User: What is the starting design, and how does it sit on its target, a GatB/YqeY domain-containing protein from a Gemmatimonadales bacterium?

Target: MVGVLLRVSTPSTLVTVFPEPFPHRSRGIVSASLRTQLQEALNQARRDRDRLRVSVLSTTLSEVRNREIELGREATEEEVQAVLARAQKQRRETAEQMTSAGRPELGEKETQEAAILAEFLPEPLEESEVRARVRESIQEGVTEMGPLMGRLMPLIRGRFDGKEANRIVREELARDG

Starting binder: DLDPEEKQEILIEKLYDMARQGKNLKGVAKMLRRMDWSQFSEENRKEIKEVKEIVKAKKKKKR

Folding the sequences together gives this model.
Amino acid sequence: MVGVLLRVSTPSTLVTVFPEPFPHRSRGIVSASLRTQLQEALNQARRDRDRLRVSVLSTTLSEVRNREIELGREATEEEVQAVLARAQKQRRETAEQMTSAGRPELGEKETQEAAILAEFLPEPLEESEVRARVRESIQEGVTEMGPLMGRLMPLIRGRFDGKEANRIVREELARDG
Amino acid sequence: DLDPEEKQEILIEKLYDMARQGKNLKGVAKMLRRMDWSQFSEENRKEIKEVKEIVKAKKKKKR
């Protein structure tokens, strides 16, 4: 009797039994994490036999795992988003290179893959939105490049180009204060 | 535990990734030339040709 009860208490069953049965209001949860969304989309793409989506999503999840190995921990939502944004940028750049090399059909394939990744990224910010946030920070007294970029980067990661954000910050700091 | 086609697809995905990153393009090109692709499906062989094209374009960009 006792030995059987100990085996029934194996971790997999007990973990399943202990999900939060009620929302814990001190945590305002929750859409599924981005990693979970990617995994579910991959599973669906395999069922659909959508070879292109399977390739993109499986490669991206592998990149997330590689990033987590480098970090020594699970990636945060921001870090997963950064992997997606880098993967999308890489494909857009390859698309441009294929088109310039006289292979527009391969460029179009890369563009389609970038569009798949975009489904999981927030909408890009417009330059005017980034500029407004920069001005707001300056009005709050943040008037040096490093602190201003440090304040801005979490807001724009995966939604706006960092070099362009740097340019905008330089322009706004150069204005009369 | 993977069947042969799944192994082929995984290898091709890795080759695409290496080609896009632009790292060790000579090594990727060497692997593409030296491996026996005749046992790969027609679709997977088509994708190998696509990886070769990416490598060529990336090499020109890299100098």
């Amino acid at each position: 009797m006792v030995g059987v009860l100990l085996r029934v208490s194996t971790p997999s069953t007990l973990v399943t039994v202990f999900p939060e049965p009620f929302p814990h209001r001190s945590r305002g949860i929750v859409s599924a994490s981005l990693r979970t969304q990617l995994q579910e989309a991959l599973n669906q793409a395999r069922r659909d036999r959508d070879r292109l989506r399977v390739s993109v999503l499986s490669t991206t999840l592998s990149e997330v795992r590689n990033r987590e190995i480098e970090l020594g921990r699970e990636a945060t939502e921001e870090e997963v988003q950064a992997v997606l944004a880098r993967a999308q940028k890489q494909r857009r750049e390859t698309a441009e290179q294929m088109t310039s090399a006289g292979r527009p059909e391969l460029g179009e394939k890369e563009t389609q893959e970038a569009a798949i990744l975009a489904e999981f990224l927030p909408e890009p910010l417009e330059e005017s939105e980034v500029r407004a946030r920069v001005r707001e920070s300056i009005q709050e007294g943040v008037t040096e490049m490093g602190p201003l970029m440090g304040r801005l980067m979490p807001l724009i990661r995966g939604r706006f180009d960092g070099k362009e954000a740097n340019r905008i910050v330089r322009e706004e700091l150069a204005r009369d204060g | 535990d993977l069947d042969p086609e799944e192994k082929q697809e995984i290898l091709i995905e890795k080759l695409y990734d290496m080609a896009r990153q632009g790292k060790n393009l000579k090594g990727v090109a060497k692997m593409l030339r030296r491996m026996d692709w005749s046992q790969f499906s027609e679709e997977n062989r088509k994708e190998i040709k696509e990886v070769k094209e990416i490598v060529k374009a990336k090499k020109k960009k890299k100098r």

Expert: This 63-residue minibinder lays helices 1 and 3 against a mostly helical site. All structures and effects here come from a prediction model's assessment of the interface, not from measurement.

Binder R20 forms salt bridges with target E110 and E113. Binder E9, E47, E50 and E53 pair with target R51, K109 and R103, while binder I54 and A57 cover target M98.

User: What does the binder swap K58T do?

Expert: Computed binding goes down. In helix 3, K58 lies along target T94 and Q97 and hydrogen bonds to both. Threonine is probably too short to do the same, though the variant's placement is too uncertain to tell.

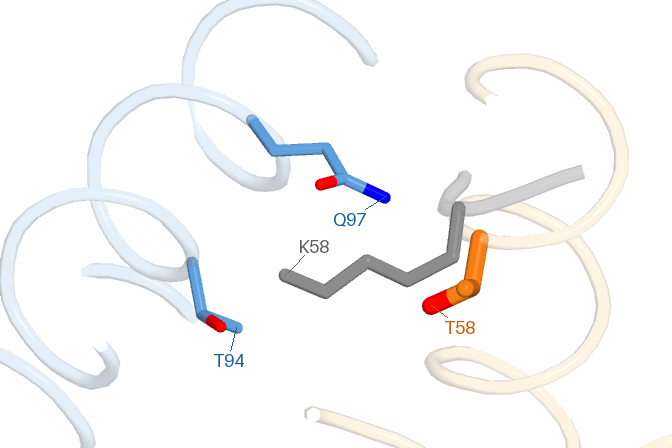
K58T beside target T94 and Q97, with the old side chain gray, the new one orange and target residues blue. In every panel, a dashed line is a polar contact in that particular model; only those that persist from model to model count as bonds in the text.

User: And E13K with E53D?

Expert: The pair is computed to be favorable and becomes the parent, the best design so far, on which further swaps build. In helix 1, position 13 trades contact with target S55 for a hydrogen bond to target S58. In helix 3, the shorter D53 keeps the salt bridge to target R103 but leaves target L106. Binder N44 and E47 lose their bonds to target R51, and neither swap can be credited alone.

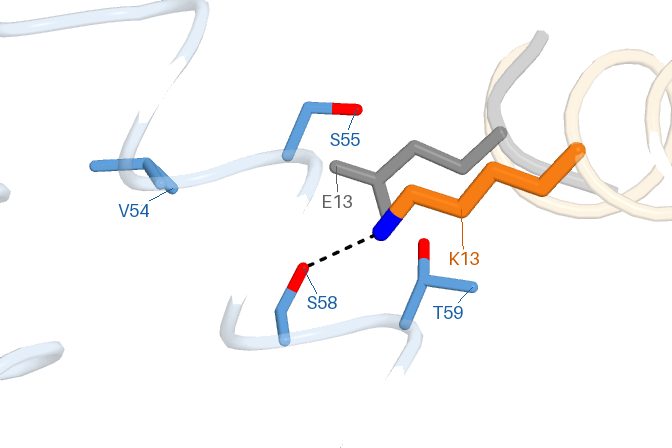
E13K with target V54, S55, S58 and T59.

User: What about E50W?

Expert: Computed binding falls, so E50 stays. This helix 3 glutamate touches target L106 and pairs with target K109. Tryptophan touches both but cannot form the salt bridge, and binder I54 shifts off target T94 and M98. Either loss may contribute.

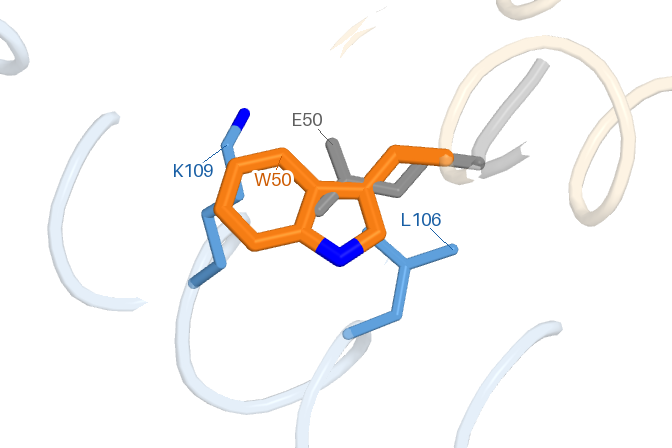
E50W with target L106 and K109.

User: How do R20D and E43K fare together?

Expert: Computed binding drops sharply, and both are discarded. The variant has no reliable placement, so the explanation is an inference. Aspartate would face the acidic target E110 and E113 that R20 pairs with, and lysine would put a positive charge near target R51, which E43 only grazes.

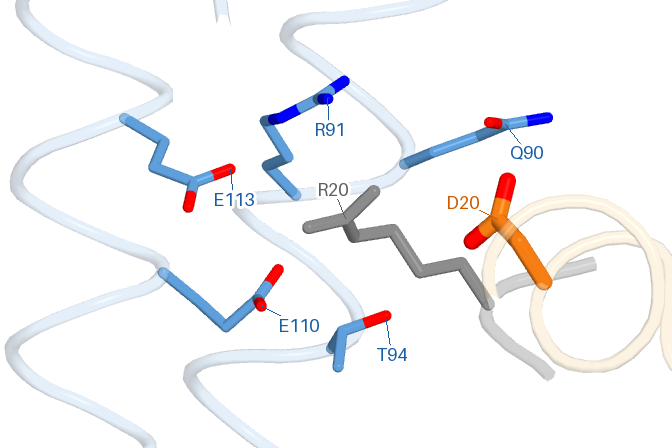
R20D laid onto the parent's pose, with target Q90, R91, T94, E110 and E113.

User: What happens with A57I?

Expert: Computed binding goes up, making this variant the parent. Alanine in helix 3 reaches only target M98, while isoleucine also meets target A101 and R103. The broader nonpolar contact plausibly outweighs what is lost: binder I54 against target T94, and binder K58 lying along target Q97.

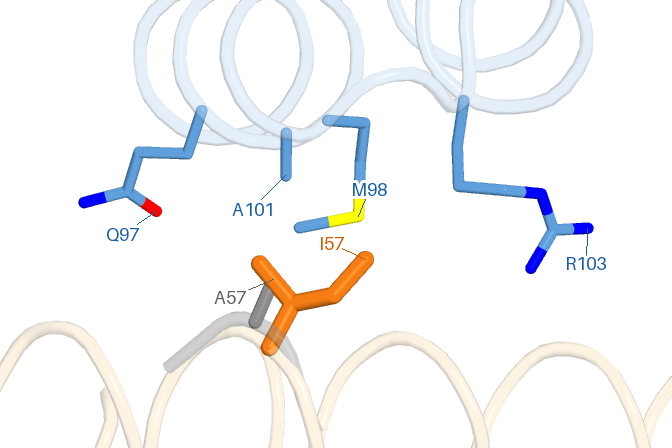
A57I with target Q97, M98, A101 and R103.

User: And Y16F with E47Q?

Expert: Computed binding is about level, and the parent stands. Binder Y16 only brushes target K109 and E110, and binder E47 only brushes target S55 and K109. Both replacements stay lightly against K109, so the hydroxyl and the charge seem to add little in this parent.

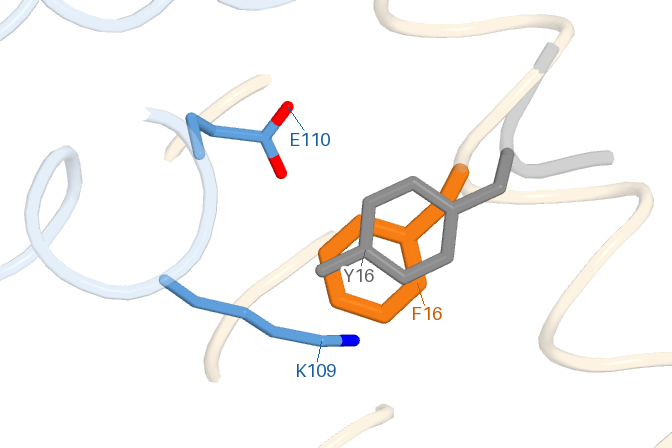
Y16F with target K109 and E110.

User: What does R20W do?

Expert: It is computed to be strongly unfavorable and is not kept. No dependable pose emerges, but a bulky, neutral ring cannot replace arginine's salt bridges to target E110 and E113, and it may crowd the site.

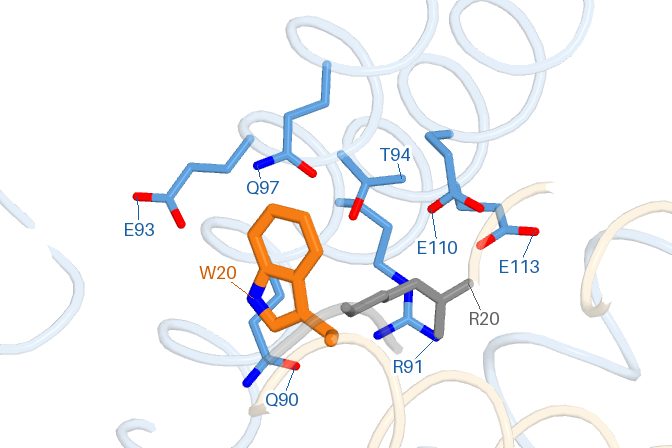
R20W with target Q90, R91, E93, T94, Q97, E110 and E113.

User: And R20Q?

Expert: Computed binding goes down, though less steeply, so R20 remains. Glutamine rests against target Q90, R91 and E110 and removes the positive charge next to R91. However, both salt bridges vanish, as does the one from binder E50 to target K109. Pairing with the target's acids appears to matter more than avoiding repulsion from R91.

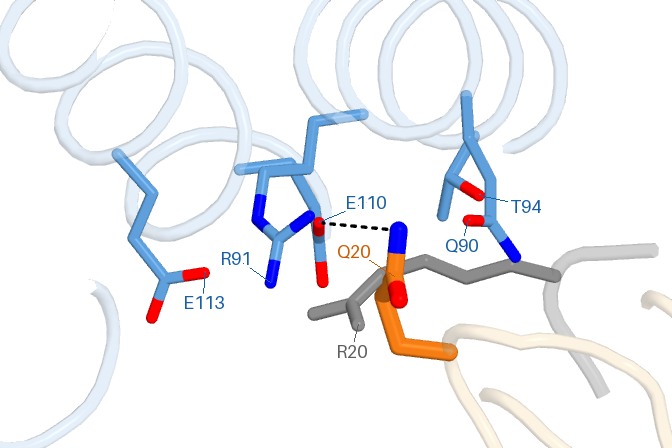
R20Q with target Q90, R91, T94, E110 and E113.

User: How does E43D compare?

Expert: Computed binding holds steady, leaving the parent as it is. In this parent, E43 of helix 3 lies against target R51 and forms a salt bridge with it. Aspartate keeps the bridge, suggesting that either acid serves.

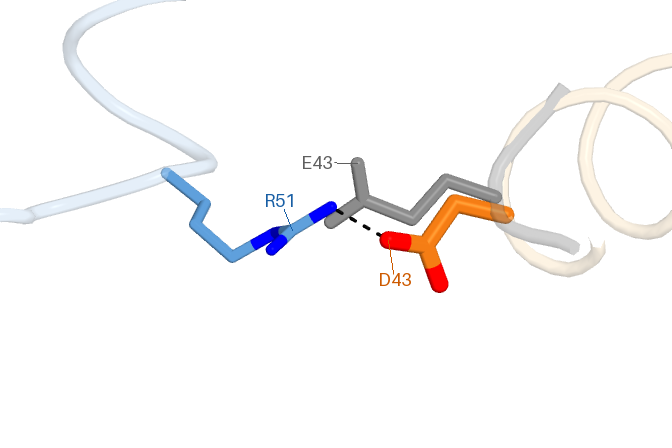
E43D with target R51.

User: What about I57V?

Expert: The swap is computed to be neutral, and I57 stays. Valine loses target R103 but still covers target M98 and A101. Those two contacts may be what sets both branched residues apart from alanine.

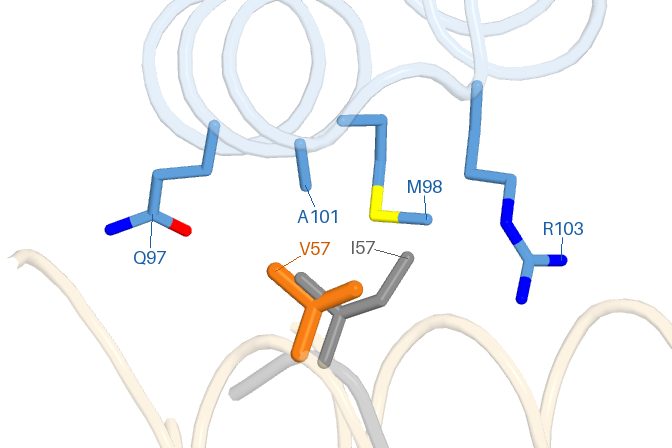
I57V with target Q97, M98, A101 and R103.

User: And K13A?

Expert: Computed binding rises, and this variant becomes the parent. Lysine hydrogen bonds to target S58 and touches T59, whereas alanine sits against target S55. Elsewhere, binder E6 gains a salt bridge to target R46, and binder E9 and Y16 settle against target R51 and K109 respectively. A small side chain may let helix 1 seat better.

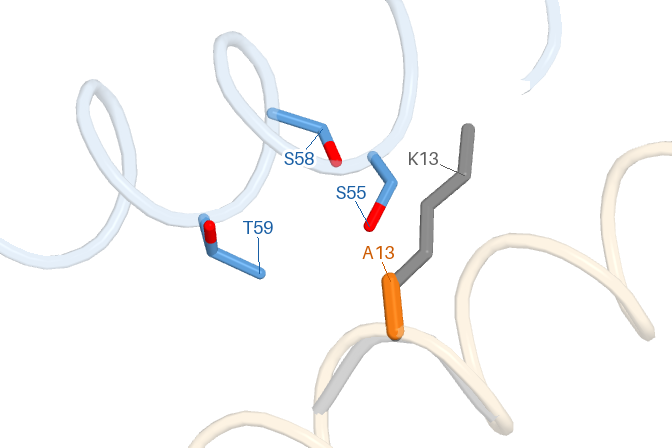
K13A with target S55, S58 and T59, the old binder laid onto the new pose.

User: What does I54M do?

Expert: It leaves computed binding essentially unchanged and is not carried forward. Isoleucine in helix 3 touches target M98, and the longer methionine adds target T94 and E110. Binder K58 loses its packing against T94, so the changes may offset each other.

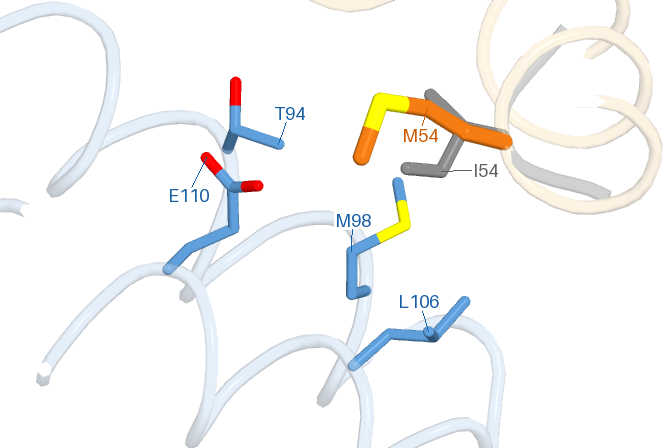
I54M with target T94, M98, L106 and E110.

User: And L32I?

Expert: Computed binding hardly moves, so L32 stays. This helix 2 position makes no lasting contact with the target as either residue, and the nonpolar character is preserved.

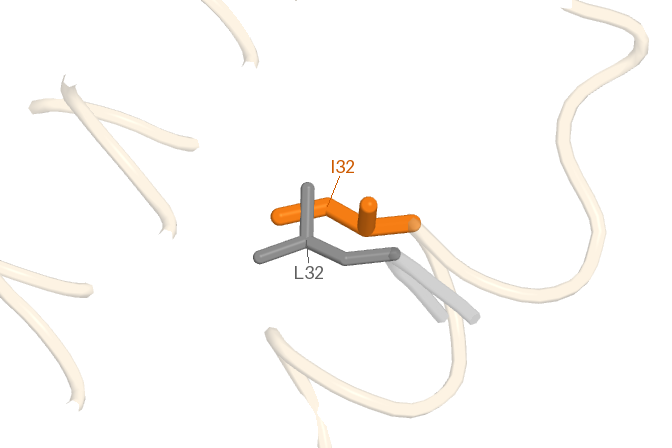
L32I, with no target residue close enough to draw.

User: How about M18L?

Expert: This is computed to be neutral too, and the parent is retained. Neither side chain at this helix 1 position steadily touches the target. Nearby, binder D17 leaves target T59 and binder Q21 loses its hydrogen bond to target E63, at no apparent cost.

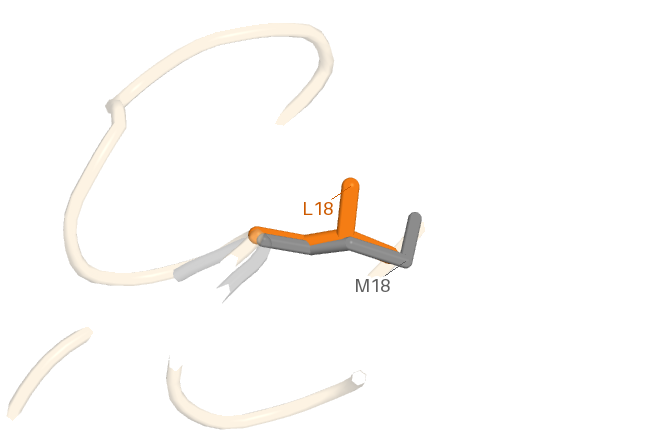
M18L, with no target residue near enough to show.

User: What about V28E with M31E?

Expert: The pair is computed to be unfavorable and is dropped. Both sit in helix 2 without steady target contact before or after, so the contacts do not explain it. Replacing two nonpolar residues with acids might disturb the binder's own packing.

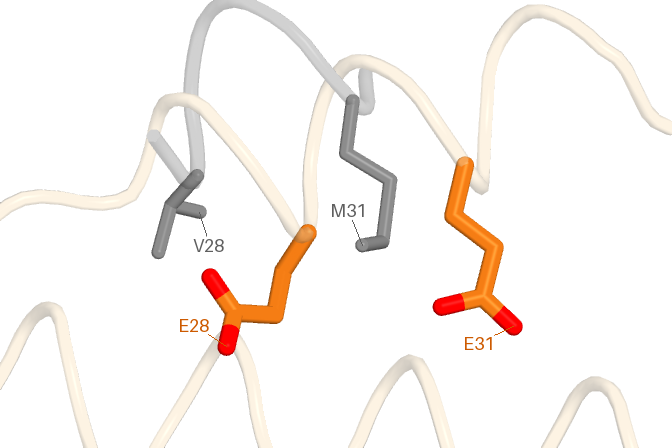
V28E and M31E, the old binder laid onto the new pose, with no target residue close enough to draw.

User: And A13D with I54M?

Expert: Computed binding stays about the same, and so does the parent. Aspartate keeps alanine's contact with target S55, adds a hydrogen bond to it and pairs with target R51, but binder E9 loses its own bridge to R51. Methionine again extends from target M98 to T94 and E110. Since I54M alone is neutral, A13D probably is too, perhaps because one salt bridge replaces another.

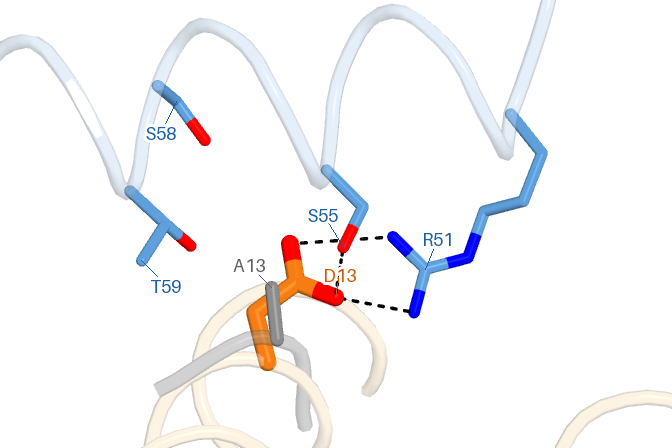
A13D with target R51, S55, S58 and T59.

User: Which design comes out best overall?

Expert: The one carrying E13A, E53D and A57I relative to the start. Its computed binding is far higher, and its interface is predicted with confidence.

Final binder: DLDPEEKQEILIAKLYDMARQGKNLKGVAKMLRRMDWSQFSEENRKEIKEVKDIVKIKKKKKR

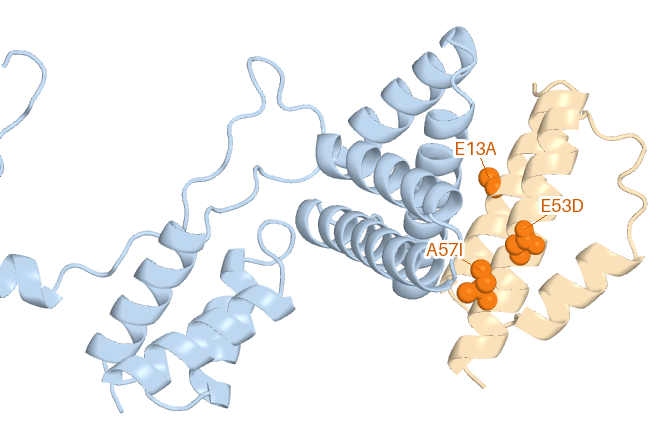
The final complex, with the target pale blue, the binder pale orange and side chains that differ from the start as orange spheres.

User: What does this target want from a binder?

Expert: The predictions favor arginine at binder position 20, facing target E110 and E113, and lysine at 58, reaching target T94 and Q97. They favor a branched nonpolar residue at 57 over target M98 and A101, with isoleucine or methionine beside it at 54. At 13, against target S55, a short side chain does better than lysine.

Acids meet the target's basic residues: binder E50 pairs with K109, D53 with R103, E6 with R46, and E9, E43 and E47 with R51. Of these, only position 50 shows a computed cost from a lone swap, and 43 accepts either acid.

The predictions argue against removing the positive charge at 20, tryptophan at 50, threonine at 58, and placing acids at both 28 and 31, even though those two lie away from the interface.